Engineer: The target is a ThiS family protein from Nocardiopsis alba: MRVIVHLPGLLRSDADGAAHVPVEIDGPVALRGVLDALVARHPGLDRRIRDERGLLRRYVNVFVDEDECRTIGGLDAPVHDGADVRLLPSVAGG

The starting design is a 93-residue minibinder: SEKDRENAIKALKIAIETLKTLEVELDGSYTLKMKELGTIFFVRRYEEDGEIQYDVVLVLKDPAYDRAFFFKEGVFREDAIKSLKKYLKELEQ

Folding the sequences together gives this model.
Amino acid sequence: MRVIVHLPGLLRSDADGAAHVPVEIDGPVALRGVLDALVARHPGLDRRIRDERGLLRRYVNVFVDEDECRTIGGLDAPVHDGADVRLLPSVAGG
Amino acid sequence: SEKDRENAIKALKIAIETLKTLEVELDGSYTLKMKELGTIFFVRRYEEDGEIQYDVVLVLKDPAYDRAFFFKEGVFREDAIKSLKKYLKELEQ
Repeated sequence: MRVIVHLPGLLRSDADGAAHVPVEIDGPVALRGVLDALVARHPGLDRRIRDERGLLRRYVNVFVDEDECRTIGGLDAPVHDGADVRLLPSVAGG
Repeated sequence: SEKDRENAIKALKIAIETLKTLEVELDGSYTLKMKELGTIFFVRRYEEDGEIQYDVVLVLKDPAYDRAFFFKEGVFREDAIKSLKKYLKELEQ
């Protein structure tokens, strides 16, 4: 299974400047497995996206295609072959 | 590229106008698809501490322009418009 992870500019310094990272995984996985594979290649990203419990940080949005992951199971969200996974940390707006 | 910046500017303008004219309250999520310009997600979440959070997430054609903002409970629509206008001004400089 092949998934492309898209990184915004503010995360790219933790991924050697990459704007997107192709991730190849054996078999169907949940979003957790995609993030594990991403972090295996770019360990500095883990603390930017997950806390010490392995949970997504409150202000990090992750999208599987057009779906925000918390609406489809969070870290257990299903990820299909060819999916686009986008990591988008939020900043305070107001 | 300059074309990618111009497309991001167009997307932000569409997003701002949509928020100004949106008549329904956001009740969980709302997605604005702008064809080749990108997609904007509006997401309302309840956190474990009972705090309500709203996110405005821009997923644009060129990921260099992607942005995400969060807001606490309050005047979400007005705060979202303000944040998008601020970002728009940054791009127009």

Which part of the target is the site?

Analyst: It covers the target's strand residues H6, N61, F63, R86, L88 and P89, helical R70 and T71, and loop stretches R58 to Y59, E66 to E68 and S90 to G94. All structures and binding outcomes here are computed predictions, not measurements. The starting binder has no reliable placement on the target.

Engineer: Would R45Y strengthen the binder's grip?

Analyst: No, the predicted grip weakens. Binder strand 2 trades a positive charge for an aromatic ring, but neither version docks reliably, so contacts cannot explain it.

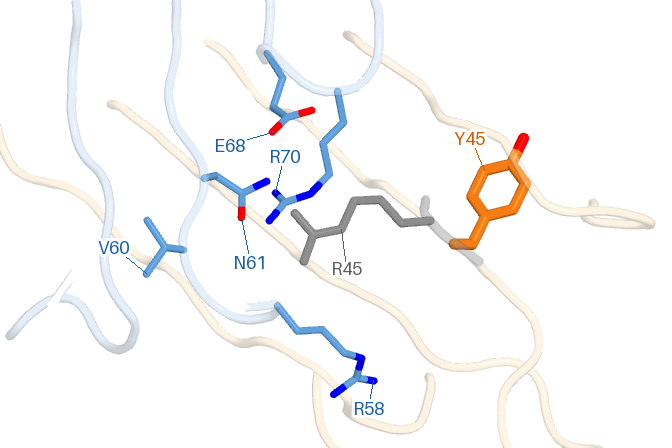
R45Y near target R58, E68 and R70, with the old side chain gray, the new one orange and target residues blue. These views use one predicted model apiece and draw its polar contacts as dashes; the text counts only contacts that most of the models share.

Engineer: I only have budget for improvements. Does D55S qualify?

Analyst: It doesn't; predicted binding goes down. A small hydroxyl side chain replaces an acid on strand 3, and the placement stays uncertain.

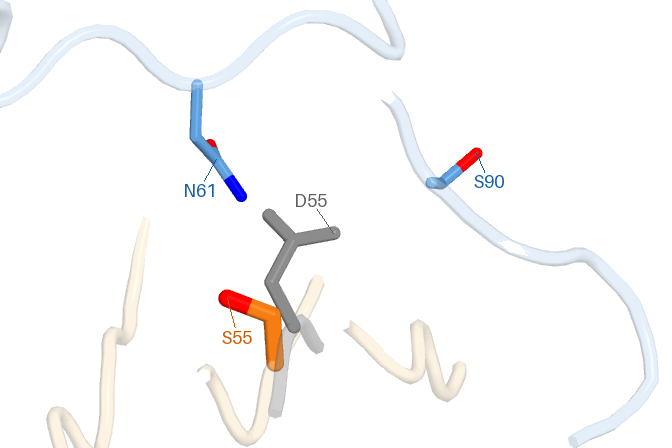
D55S with target N61 and S90.

Engineer: How does Q53L affect recognition of the target?

Analyst: Modelled recognition suffers. Leucine removes a polar amide from strand 3, with no trustworthy pose to show why that matters.

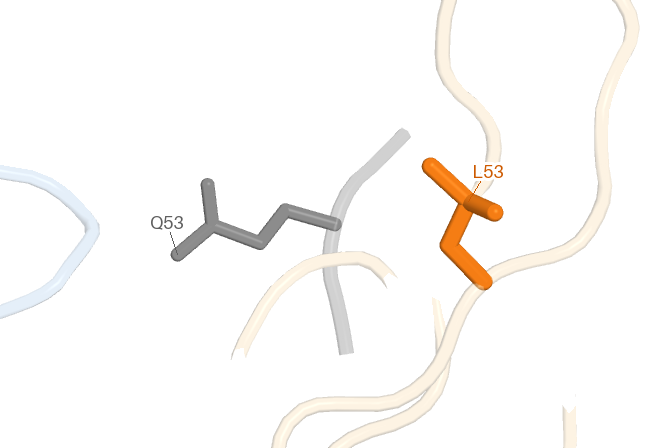
Q53L, with the old binder laid onto the new pose and no target residue close enough to draw.

Engineer: If the current lead acquires A68M/F70R, which way does binding move?

Analyst: Downward, the prediction says. Strand 4 gains a longer hydrophobic side chain and swaps a ring for a charge. Docking remains unresolved, and neither mutation can be blamed alone.

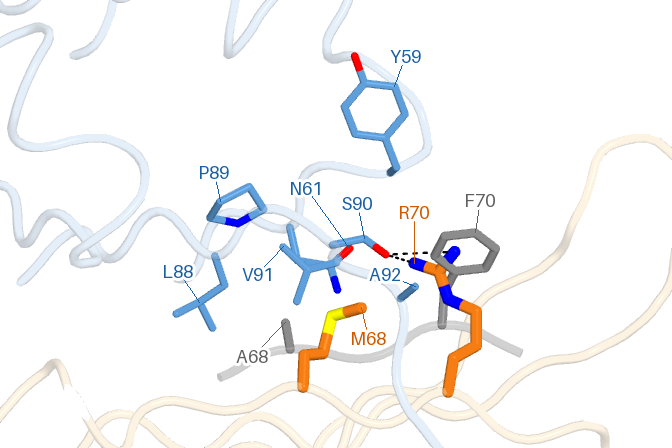
A68M/F70R with target Y59, N61 and L88 to A92.

Engineer: Would D62N tighten the grip?

Analyst: No, predicted binding stays roughly where it was. Neutralizing this loop acid does not settle the binder's placement.

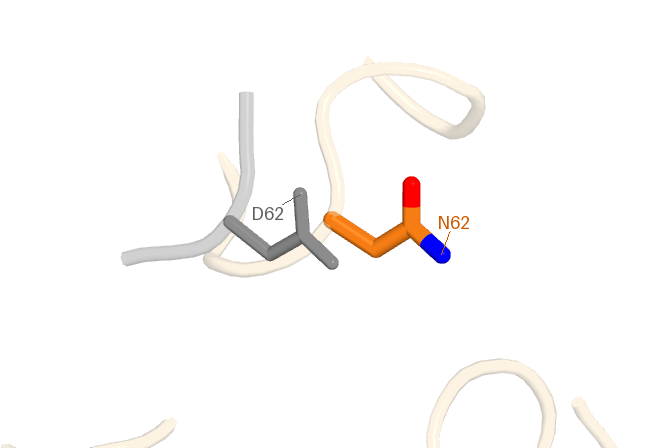
D62N, with no target residue near enough to draw.

Engineer: Does E51Q earn a place in the budget?

Analyst: It doesn't; computed binding is flat. This acid-to-amide swap on strand 3 also leaves the pose undefined.

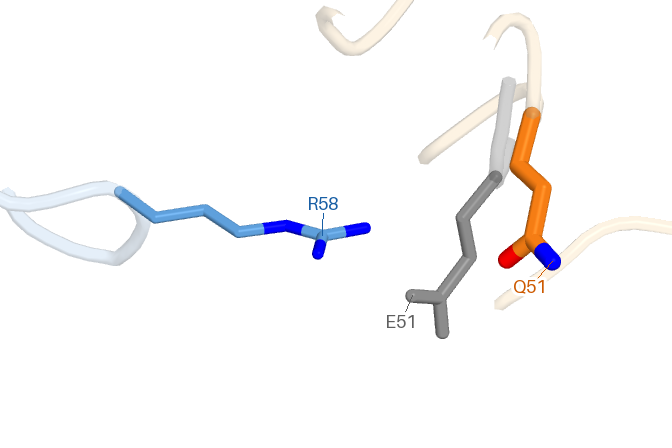
E51Q with target R58.

Engineer: What does E51R/F70P do to recognition?

Analyst: It is predicted to suffer. Strand 3 has a charge reversed, while proline removes a backbone NH from strand 4. That could disturb strand pairing, though there is no dependable pose to check.

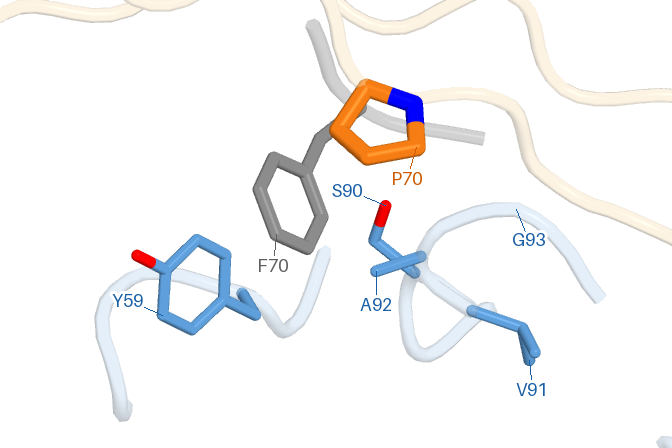
F70P with target Y59 and S90 to G93.

Engineer: Where would A64K/F70K take binding?

Analyst: Downward, by the prediction. Lysines enter a loop and strand 4, and without reliable docking the cause stays open.

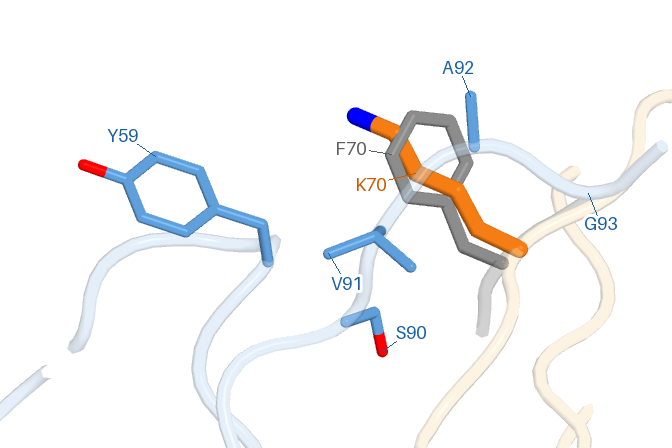
F70K with target Y59 and S90 to G93.

Engineer: Would F41Y give a firmer hold?

Analyst: No, the modelled hold is about the same. Adding a hydroxyl to this strand 2 ring brings no clear pose, and the starting design remains the current lead.

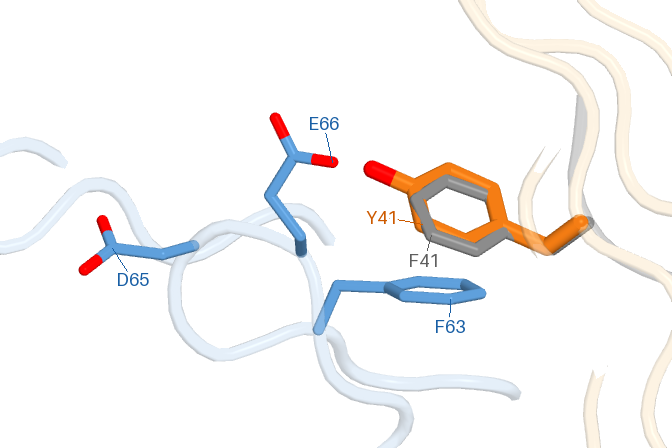
F41Y with target F63, D65 and E66.

Engineer: Does M34F/D55N qualify as an improvement?

Analyst: It qualifies; predicted binding rises sharply, and this becomes the current lead. The binder now has a defined pose, in which its N55 on strand 3 rests against target N61 and hydrogen bonds to target N61 and S90. Binder F34, on strand 1, makes no lasting target contact.

Asparagine can both donate and accept hydrogen bonds, which plausibly suits these neutral polar partners. Serine lost ground here, so removing the charge seems insufficient. Still, F34 could help through the fold, and the credit belongs to the pair.

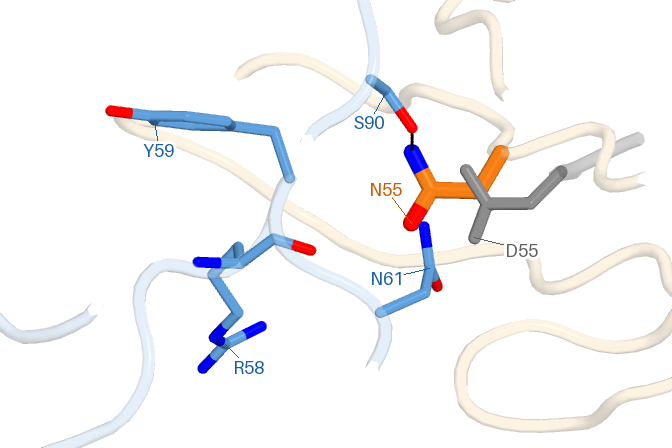
D55N with target R58, Y59, N61 and S90.

Engineer: I wonder how F71Y affects recognition.

Analyst: Predicted recognition suffers badly. Binder F71, on strand 4, lies against target G93, whereas tyrosine keeps no stable contact. Binder K33 gains a salt bridge to target E66, but binder N55, D66 and A68 lose their packing on target N61, R86 and L88, respectively. The added hydroxyl may not fit where the plain ring sits.

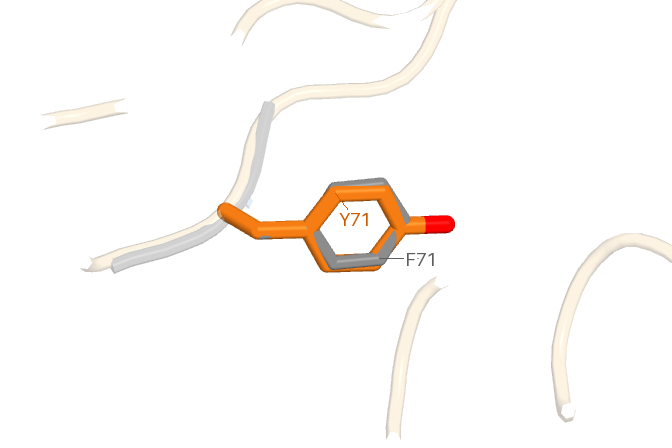
F71Y, with the old binder overlaid on the new pose and no target residue within drawing distance.

Engineer: Suppose the current lead takes I40E/F42L. Which way does binding go?

Analyst: Down, in the prediction. On strand 2, I40 packs against target E66, and F42 against target F63 and E68. The new glutamate only grazes target F63 and E66, and leucine keeps just E68. Binder D27 gains a salt bridge to target R58, but packing on target N61 and R86 thins. An acid beside an acidic loop and a smaller hydrophobic group could each contribute.

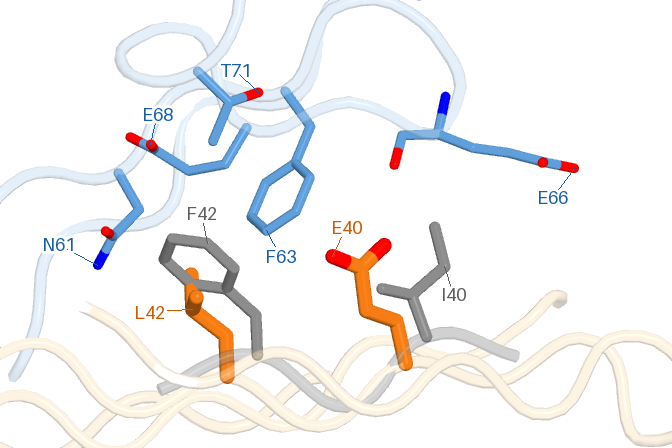
I40E/F42L with target F63, E66 and E68.

Engineer: Would F71R strengthen the grip?

Analyst: No, the predicted grip is far weaker. Arginine merely brushes target G93, and the pose moves. Salt bridges form elsewhere with target E66 and R58, but binder Y46 and N55 stop packing on target R58 and N61. Together with the tyrosine round, this suggests a need for a nonpolar ring.

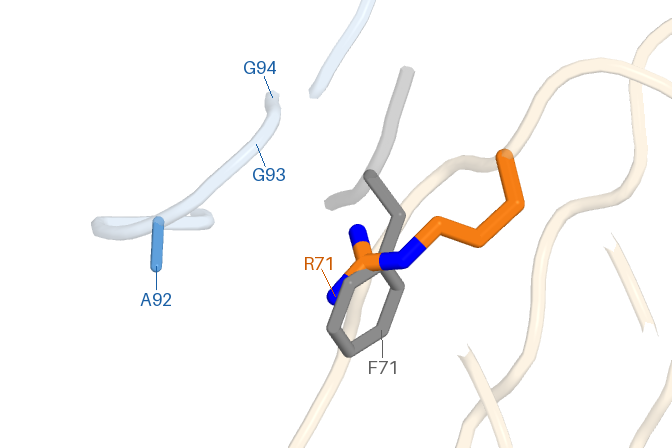
F71R with target A92, G93 and G94.

Engineer: Is L37N/L60S worth the budget?

Analyst: It isn't; expected binding drops. Both loop leucines become polar. Binder position 37 has no persistent target contact either way, and position 60 keeps its backbone hydrogen bond to target R86. Binder P63 loses its packing on that arginine, while contacts appear at target E66 and T71. The mutated residues' own contacts don't explain the drop; perhaps the leucines support the loops.

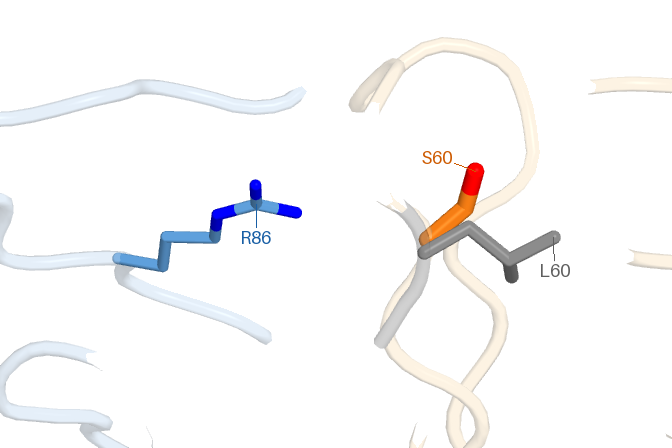
L60S with target R86.

Engineer: How does recognition respond to F42V/R44K?

Analyst: It suffers greatly in the prediction. On strand 2, valine hardly reaches target F63, where phenylalanine covers both F63 and E68. Binder R44 hydrogen bonds to the backbone of target R58 and leans on target R70. Lysine instead hydrogen bonds to target N61 and forms a salt bridge with E68, still near R70's like charge. Binder N55 and V57 also lose packing on target N61, so new polar contacts apparently cannot replace the close fit.

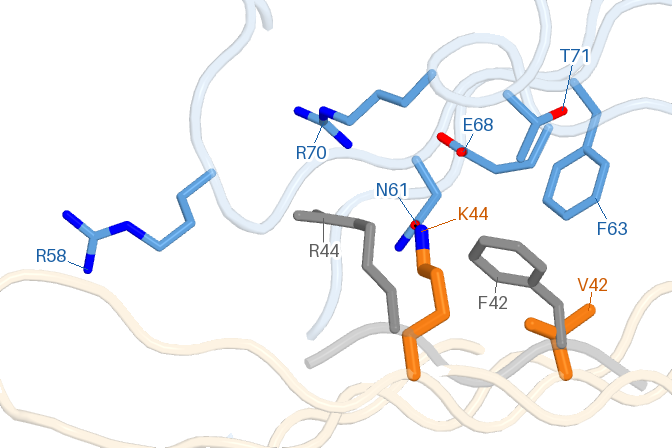
F42V/R44K with target R58, N61, F63, E68 and R70.

Engineer: If the current lead acquires F70R alone, where does binding move?

Analyst: Upward, by the prediction, and this becomes the current lead. Binder F70 lies along target S90, V91 and A92. Arginine lies against target Y59 and S90, keeping the backbone hydrogen bonds to V91 and G93. Its long chain and flat charged tip may suit the tyrosine ring. Binder N55 takes over from R44 in bonding to target R58's backbone, and binder F69 gains a backbone hydrogen bond to target S90.

The same mutation lost earlier alongside A68M, before M34F/D55N, so its value seems to depend on context.

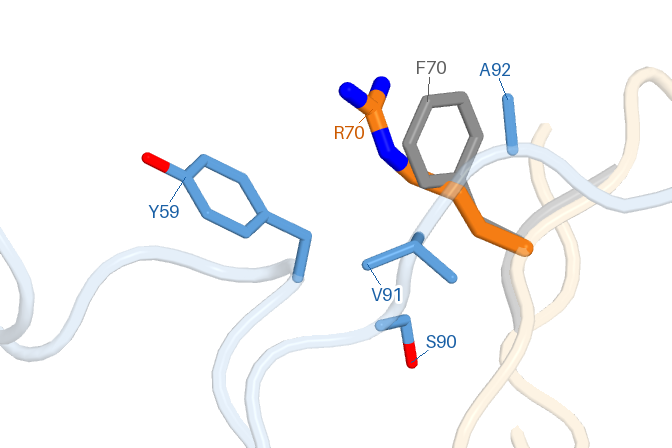
F70R with target Y59, S90, V91 and A92.

Engineer: Would P63E/R70A improve the binder's hold?

Analyst: No, the modelled hold weakens. Alanine keeps the backbone pairing but gives up packing on target Y59 and S90. In the binder's loop, P63 rests on target H6 and R86, while glutamate hydrogen bonds to target H6 and H20. Binder V59, L60 and D66 also lose contacts with target R86. Either the shortened side chain or a loosened loop could be responsible.

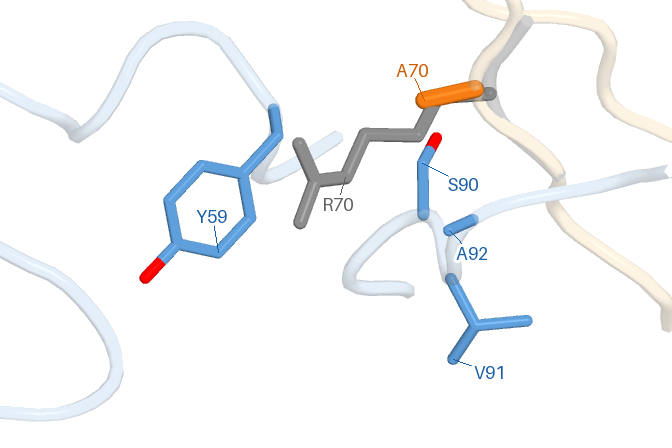
Binder R70A with target Y59, S90, V91 and A92.

Engineer: Does R44Q/A68L make the cut?

Analyst: It doesn't; predicted binding falls steeply. Glutamine hydrogen bonds to target N61 but loses arginine's salt bridge to target E68 and packing on target R70. On strand 4, A68 fits against target L88 and S90 and pairs with the backbone of V91. Leucine touches target N61, L88 and P89 without that pairing, and binder N55 loses its bond to target S90. Extra bulk may pry the strands apart, though this round cannot separate the mutations.

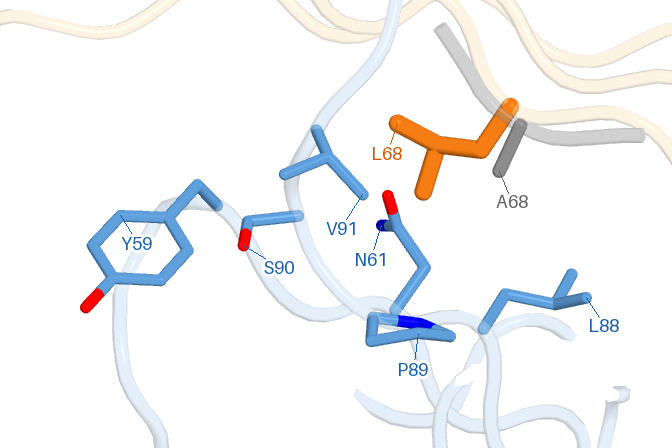
A68L with target N61 and L88 to V91.

Engineer: Which design is best overall?

Analyst: The one carrying M34F/D55N/F70R, with a confidently modelled interface and far better predicted binding than the start: SEKDRENAIKALKIAIETLKTLEVELDGSYTLKFKELGTIFFVRRYEEDGEIQYNVVLVLKDPAYDRAFRFKEGVFREDAIKSLKKYLKELEQ

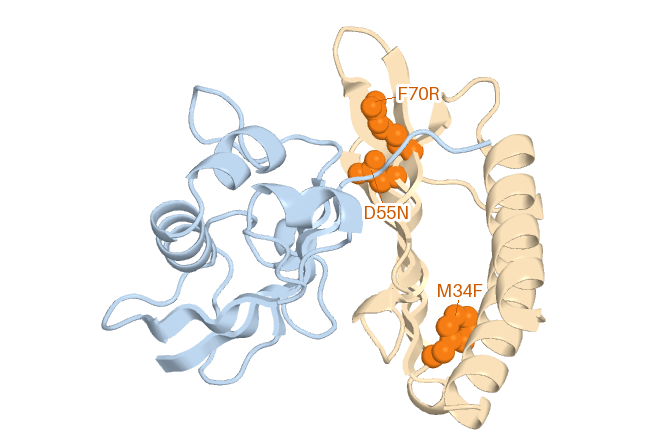
The final complex, with the target pale blue, the binder pale orange and side chains that differ from the start as orange spheres.

Engineer: What does this target want from a binder?

Analyst: The predictions favor a strand that pairs with the backbone of target V91 and G93. Along that binder strand, they favor a small alanine at 68, arginine at 70 against target Y59, and phenylalanine at 71 against target G93. Nearby, they favor asparagine at 55 for target N61 and S90, seen only together with binder F34.

The preferred design also keeps binder F42, V57 and V59 as hydrophobic cover for target F63. Binder K33 and R44 supply positive partners for target D67 and E68, while binder P63 and D66 hold target R86.

The clearest thing to avoid is tyrosine or arginine at binder position 71. Paired mutations also argue, less directly, against bulk at 68, smaller side chains at 42, an acid at 40, and replacing R44, P63 or the loop leucines. New salt bridges bring no predicted gain in the rounds where packing around target N61 is lost.